The target was a glutaredoxin family protein from a Planctomycetia bacterium.

Target sequence: MVSRLTLYTRAGCHLCEQIEDLVATHAASCRLVDVDADTATRENFGLRVPVLTCGEAVLLEGRIEERELLAVLKSLR

Starting minibinder sequence: SEELRRRYPGELRPAVERVIRLSRVSRGEMTLEQLLRRAAERFARDHGVSEREAFYALVYAYFAYVAEQ

Co-folded model of the target and the binder:
Amino acid sequence: MVSRLTLYTRAGCHLCEQIEDLVATHAASCRLVDVDADTATRENFGLRVPVLTCGEAVLLEGRIEERELLAVLKSLR
Amino acid sequence: SEELRRRYPGELRPAVERVIRLSRVSRGEMTLEQLLRRAAERFARDHGVSEREAFYALVYAYFAYVAEQ
Repeated sequence: MVSRLTLYTRAGCHLCEQIEDLVATHAASCRLVDVDADTATRENFGLRVPVLTCGEAVLLEGRIEERELLAVLKSLR
Repeated sequence: SEELRRRYPGELRPAVERVIRLSRVSRGEMTLEQLLRRAAERFARDHGVSEREAFYALVYAYFAYVAEQ
């Protein structure tokens, strides 16, 4: 599992809850970041959540389907 | 919160299991309490119940789950 995965998320966000459910189901190790805990993060990602990154690269964002998440996880094995 | 545990037995356990799985993958950025609070907010919204009652029900269910392990 790649340790550089980060999921930018927000409480009360339906799309965020969907990807969090998928992350939990598939045990996708990642750093969970609440975009509202920090001003700079909110400015960069607040309107885009959920955003899944590896390092600085955005892999997926917005409405993330299970198929897309699984493909990304498989590619990072 | 005993009434919520009685009314929603099939919903509390999966919610607790999801919190545990998220805490394992989170690598320490969010605390267990933060994850339980977010789960309570979602549970309260989904079922039309108070967030405070949902939180106590989830905390109870979490410790019950841990005790079974």

All structures and effects on binding were computational predictions rather than measurements.

## Variant 1: R21Q, M30Q, R38E

R21Q, M30Q and R38E were introduced together. Binder Arg21 had rested against target Ala24, and Met30 against target Leu32 and Asp34. Binder Arg38 had touched target Ala11 and formed salt bridges with Glu20 and Asp34. Predicted affinity fell sharply, and no reliable complex was obtained. Placing glutamate beside two target carboxylates probably caused repulsion, although the mutations' effects were not separated.

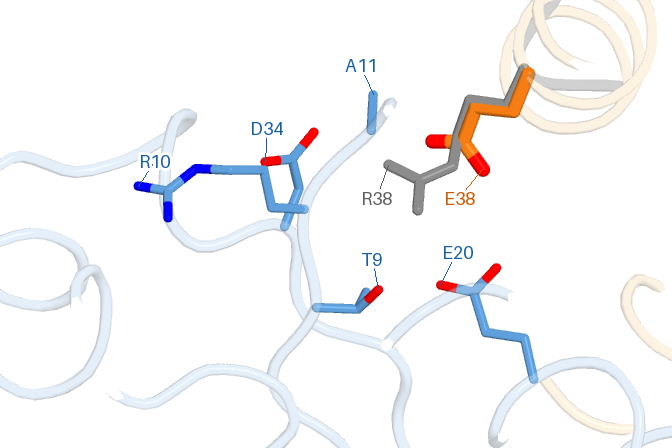
R38E overlaid on the parent's pose near target Glu20 and Asp34, with the old side chain gray, the new one orange and target residues blue. Here and below, any dashes link polar atoms that lie close in one sampled model; some don't hold up in repeat predictions, and the text doesn't count them.

## Variant 2: R27F

R27F replaced a binder loop arginine that hydrogen-bonded to target Ser29 and the backbone of Ser3 and Leu5, and lay against Cys30 and Arg31. Predicted binding was essentially unchanged, and the mutation was not kept. The phenylalanine touched only target Ser29, suggesting that the hydrogen bonds had offered little net benefit.

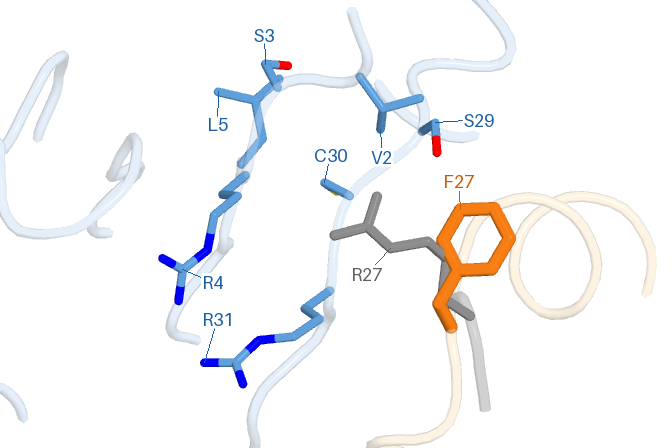
R27F near target Ser3, Leu5 and Ser29.

## Variant 3: R21F

R21F altered the binder's helix 2 where it met target Ala24. This variant was a poorer predicted binder and was discarded. It could not be placed confidently on the target; a rigid ring may have suited the site less than a flexible, charged side chain.

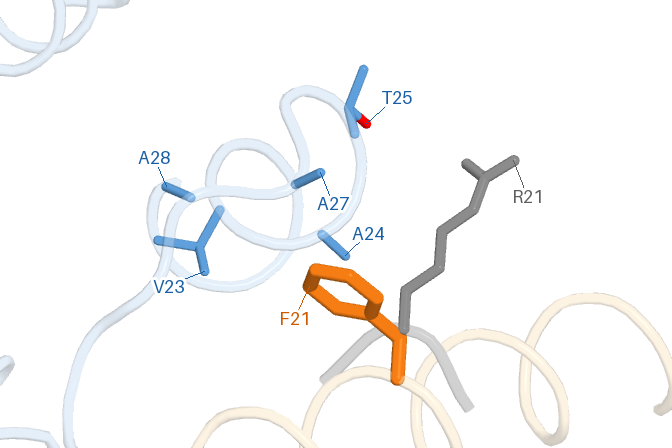
R21F beside target Val23, Ala24 and Ala27.

## Variant 4: R38Q

In binder helix 3, R38Q removed the charge that paired with target Glu20 and Asp34. Predicted affinity decreased, and arginine was retained. No dependable binding geometry emerged. Glutamine can form hydrogen bonds but not salt bridges, so this acidic patch probably needed a positive partner.

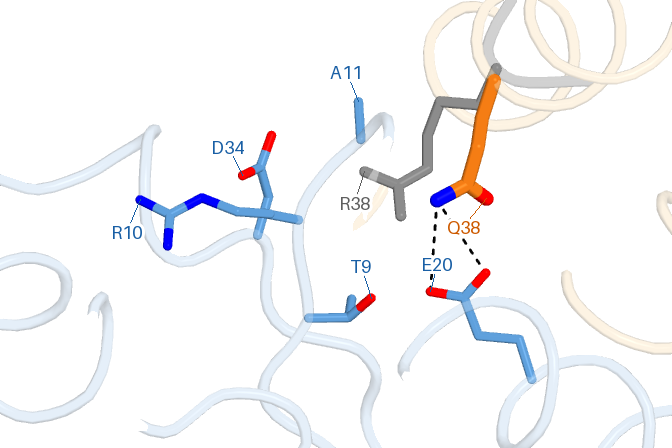
R38Q with target Ala11, Glu20 and Asp34.

## Variant 5: L22F

L22F enlarged a leucine in binder helix 2 that nestled among target Glu20, Ala24 and Leu32. The mutation was predicted to weaken binding and was dropped. The modelled complex was uncertain, but the broad ring may have fitted poorly in the space that leucine had filled.

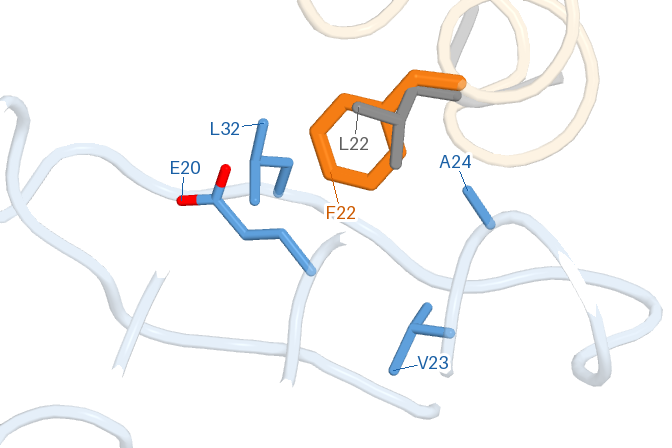
L22F among target Glu20, Ala24 and Leu32.

## Variant 6: L22W, V25T, R42N

L22W changed the same leucine, alongside V25T and R42N. Binder Val25 had contacted target Ala27, Ala28 and Ser29 and shared a backbone hydrogen bond with Cys30. Binder Arg42 had formed salt bridges with target Glu17 and Asp21. Predicted binding was greatly reduced, so the parent sequence stood. No trustworthy interface was found. Excess bulk at position 22, polarity at 25 and lost charge at 42 could each have contributed.

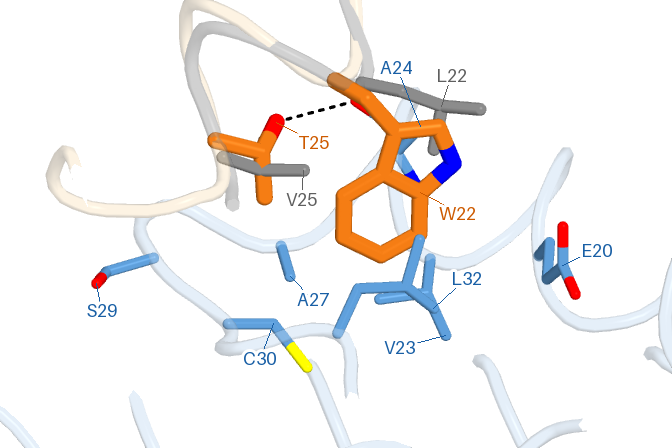
L22W and V25T near target Ala24, Cys30 and Leu32.

## Variant 7: S23R

S23R replaced a serine in binder helix 2 that had no persistent target contact. Predicted affinity increased, and this variant became the parent sequence. The arginine also lacked a stable partner on the target, and binder Arg18 lost its packing against target Asp21, so the contacts did not explain the gain.

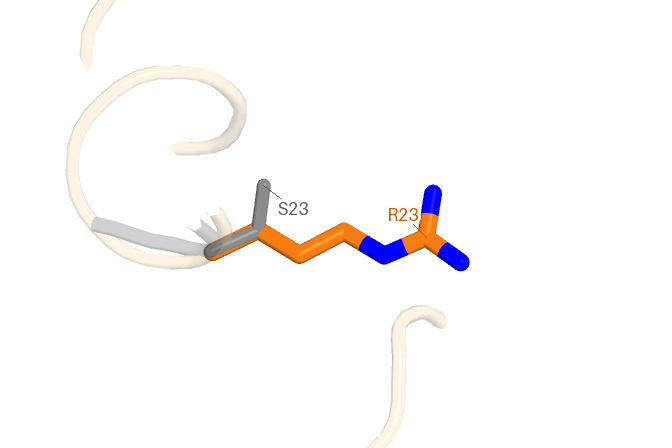
S23R, with no target residue near enough to show.

## Variant 8: E2R

E2R reversed a charge in binder helix 1, at a position that did not engage the target. Predicted affinity stayed about the same, and the parent sequence was kept. The arginine likewise formed no lasting contact, consistent with a site outside the interface.

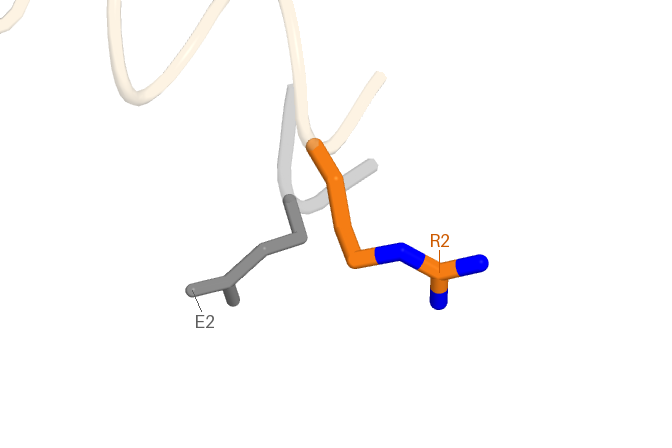
E2R, with no target residue in close range.

## Variant 9: R21F, S26I, R42A

R21F, S26I and R42A replaced binder residues that had contacted target Ala24, Leu32 and the Glu17/Asp21 pair, respectively. The result was a much poorer predicted binder, which was not carried forward. Its placement on the target was unreliable. R21F had been unfavorable alone, and lost salt bridges at position 42 or crowding at 26 may have added to the cost.

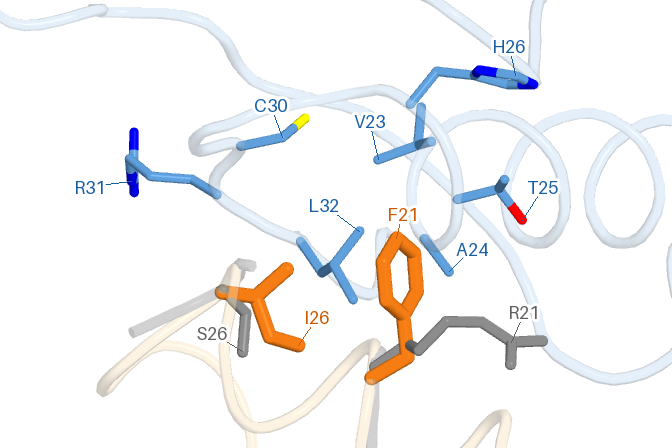
R21F and S26I overlaid on the parent's pose near target Ala24 and Leu32.

## Variant 10: E2R, E41V, F63E

E2R was combined with E41V and F63E. Binder Glu41, in helix 3, had sat close to the similarly charged target Glu17, whereas binder Glu2 and Phe63 (helix 4) had no regular target contacts. Predicted affinity rose substantially, and all three mutations entered the parent sequence.

Binder Val41 grazed target Ala11 and Gly12, and binder Arg45 gained a hydrogen bond to target His14. Positions 2 and 63 remained unengaged. Relief of charge repulsion was a plausible cause, and E2R alone had been neutral, but no variant separated E41V from F63E.

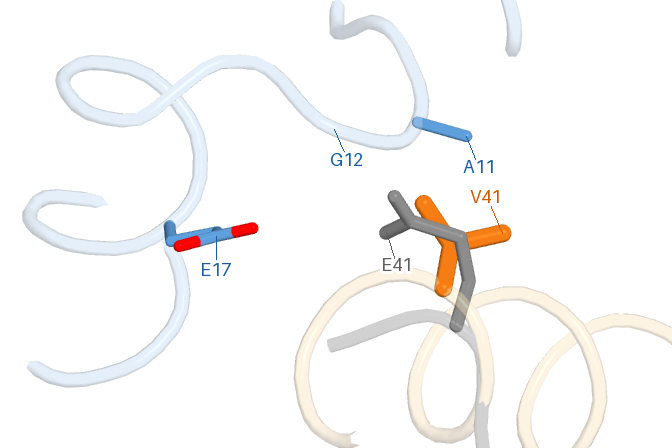
E41V beside target Ala11, Gly12 and Glu17.

## Variant 11: R21F

R21F was tested in the new parent sequence, where binder Arg21 only brushed target Ala24. Predicted affinity decreased markedly, and the mutation was rejected. No credible complex was modelled. So light a contact did not account for the loss, which may have reflected the missing charge or the ring's shape.

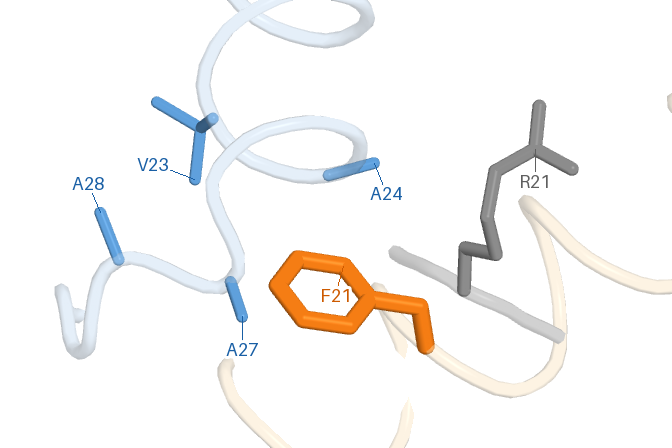
R21F near target Ala24, Ala27 and Ala28.

## Variant 12: R45Y

R45Y replaced an arginine in binder helix 3 that hydrogen-bonded to target His14 and the Gly12 backbone and formed a salt bridge with Glu17. Predicted binding was reduced, leaving the parent sequence in place. The tyrosine made no sustained target contact and perhaps suited the site poorly. Elsewhere, binder Arg18 gained contacts with target Glu17 and Glu20, while binder Leu22 lost its contact with target Ala24, and binder Arg42 its salt bridge with target Asp21.

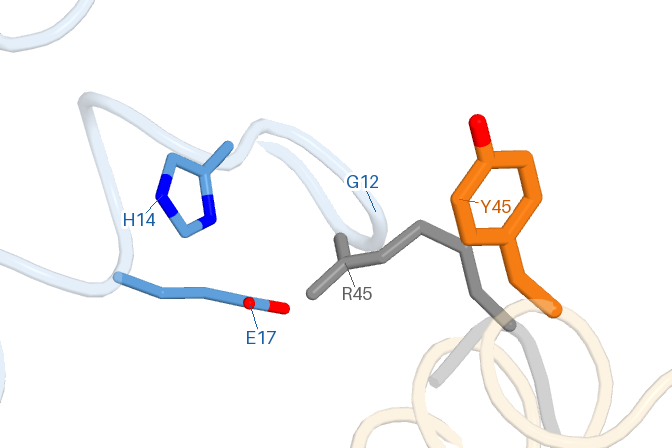
R45Y with target Gly12, His14 and Glu17.

## Variant 13: R21W

R21W put tryptophan in place of the binder arginine that lightly touched target Ala24. It was predicted to weaken binding severely and was not adopted. Its contacts could not be assigned with confidence, but the outcome matched R21F in suggesting that this position tolerated aromatic side chains poorly.

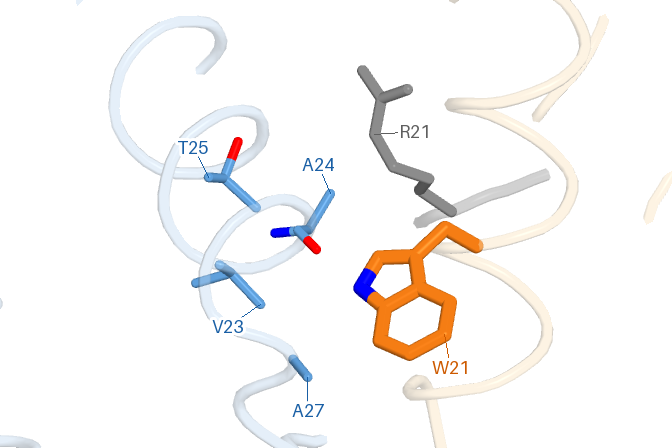
R21W beside target Val23, Ala24 and Thr25.

## Variant 14: V25I, S26T, Q34A

V25I, S26T and Q34A were made together. Binder Val25 had contacted target Ala24, Ser29 and Cys30, binder Ser26 had touched target Leu32, and binder Gln34 had no consistent target partner. Predicted affinity fell, and none was kept.

Binder Ile25 and Thr26 preserved those contacts, and Ile25 also reached target Val23, but binder Met30 lost its contact with target Asp34. The added methyl groups may have disturbed a close fit, though an effect of Q34A could not be excluded.

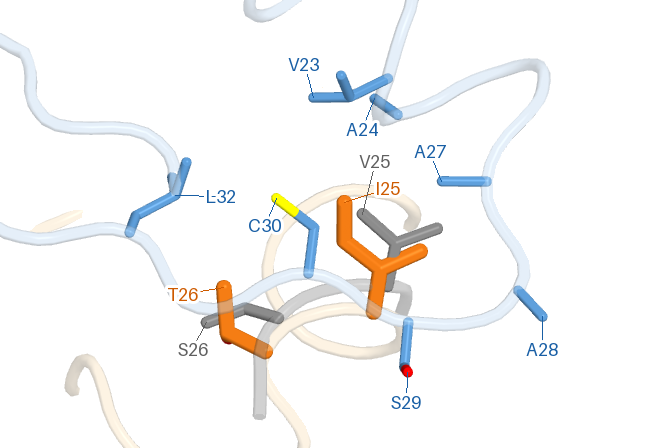
V25I and S26T near target Val23, Ala24, Cys30 and Leu32.

## Variant 15: R45I

R45I removed the binder arginine that engaged target Gly12, His14 and Glu17. Predicted binding was improved, and the variant became the parent sequence. The isoleucine made only marginal contact with target Gly12. Binder Arg18 gained a salt bridge with target Glu20, packed against target Glu17 and hydrogen-bonded to its backbone.

However, the gains and losses elsewhere matched those of R45Y, so they did not explain the opposite outcomes. A compact aliphatic side chain may simply have fitted here better than arginine or tyrosine.

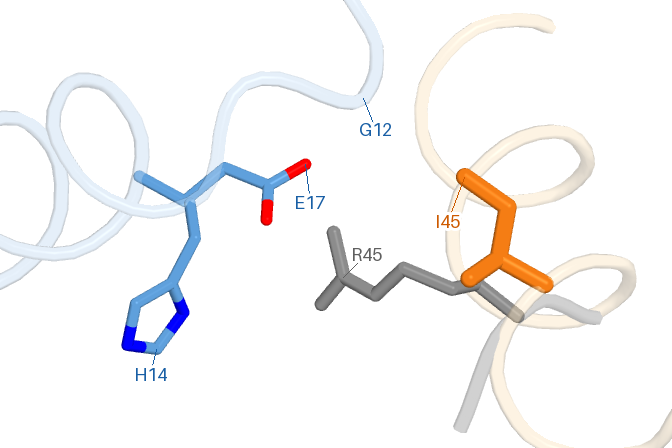
R45I with target Gly12, His14 and Glu17.

## Variant 16: G10A

G10A changed a binder loop glycine that lay away from the target. Predicted binding was effectively unaltered, and glycine was retained. The alanine did not engage the target either, which probably explained the lack of effect.

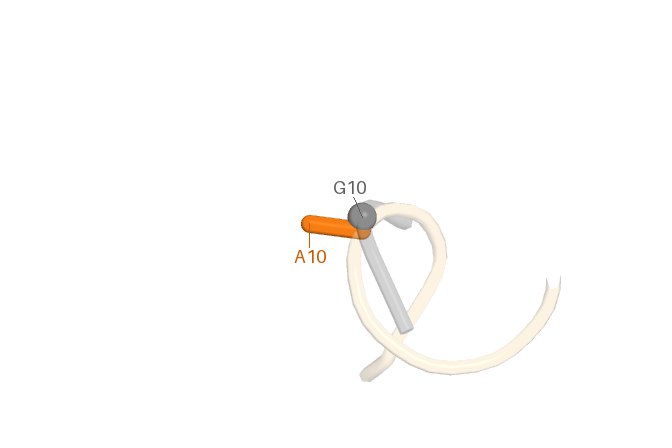
G10A, with no target residue close enough to draw.

## Final design and interface preferences

Variant 15 was the best design overall. It carried E2R, S23R, E41V, R45I and F63E, had a confidently modelled interface, and was a far better predicted binder than the starting design.

Final sequence: SRELRRRYPGELRPAVERVIRLRRVSRGEMTLEQLLRRAAVRFAIDHGVSEREAFYALVYAYEAYVAEQ

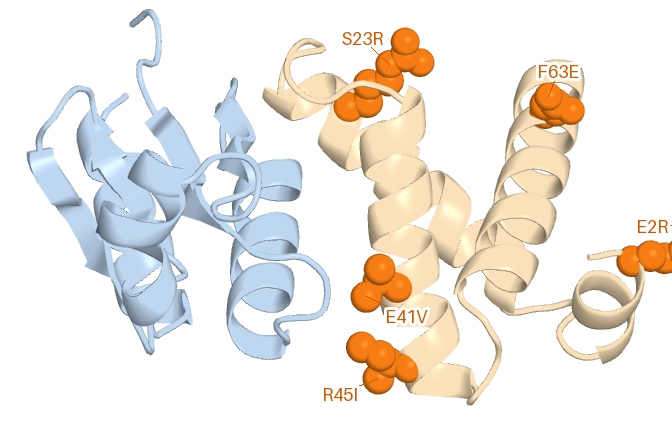
The final complex, with the target pale blue, the binder pale orange and side chains that differ from the start as orange spheres.

The predictions favored a binder that met the target's acidic residues with positive charge. Binder Arg38 paired with target Glu20 and Asp34, binder Arg18 with target Glu20 and Asp21, and binder Arg42 with target Glu17. Of these three, only Arg38 was tested alone. Binder Glu29 added a salt bridge to target Arg31.

Beside these charges, the predictions favored side chains of modest size: binder Leu22, Ser26 and Met30 around target Leu32, and binder Val25 against target Val23, Ala24, Ala27 and Ser29, with its backbone hydrogen-bonded to Cys30. Near target Ala11 and Gly12, the preferred design had aliphatic residues at binder positions 41 and 45. Arginine was also favored at binder positions 21 and 23, despite little or no direct contact.

The predictions argued against aromatic residues at binder positions 21, 22 and 45 and against removing the positive charge at 38. Less certainly, because the evidence came from combined mutations, they disfavored an acidic residue at 41 and extra bulk at 25 and 26.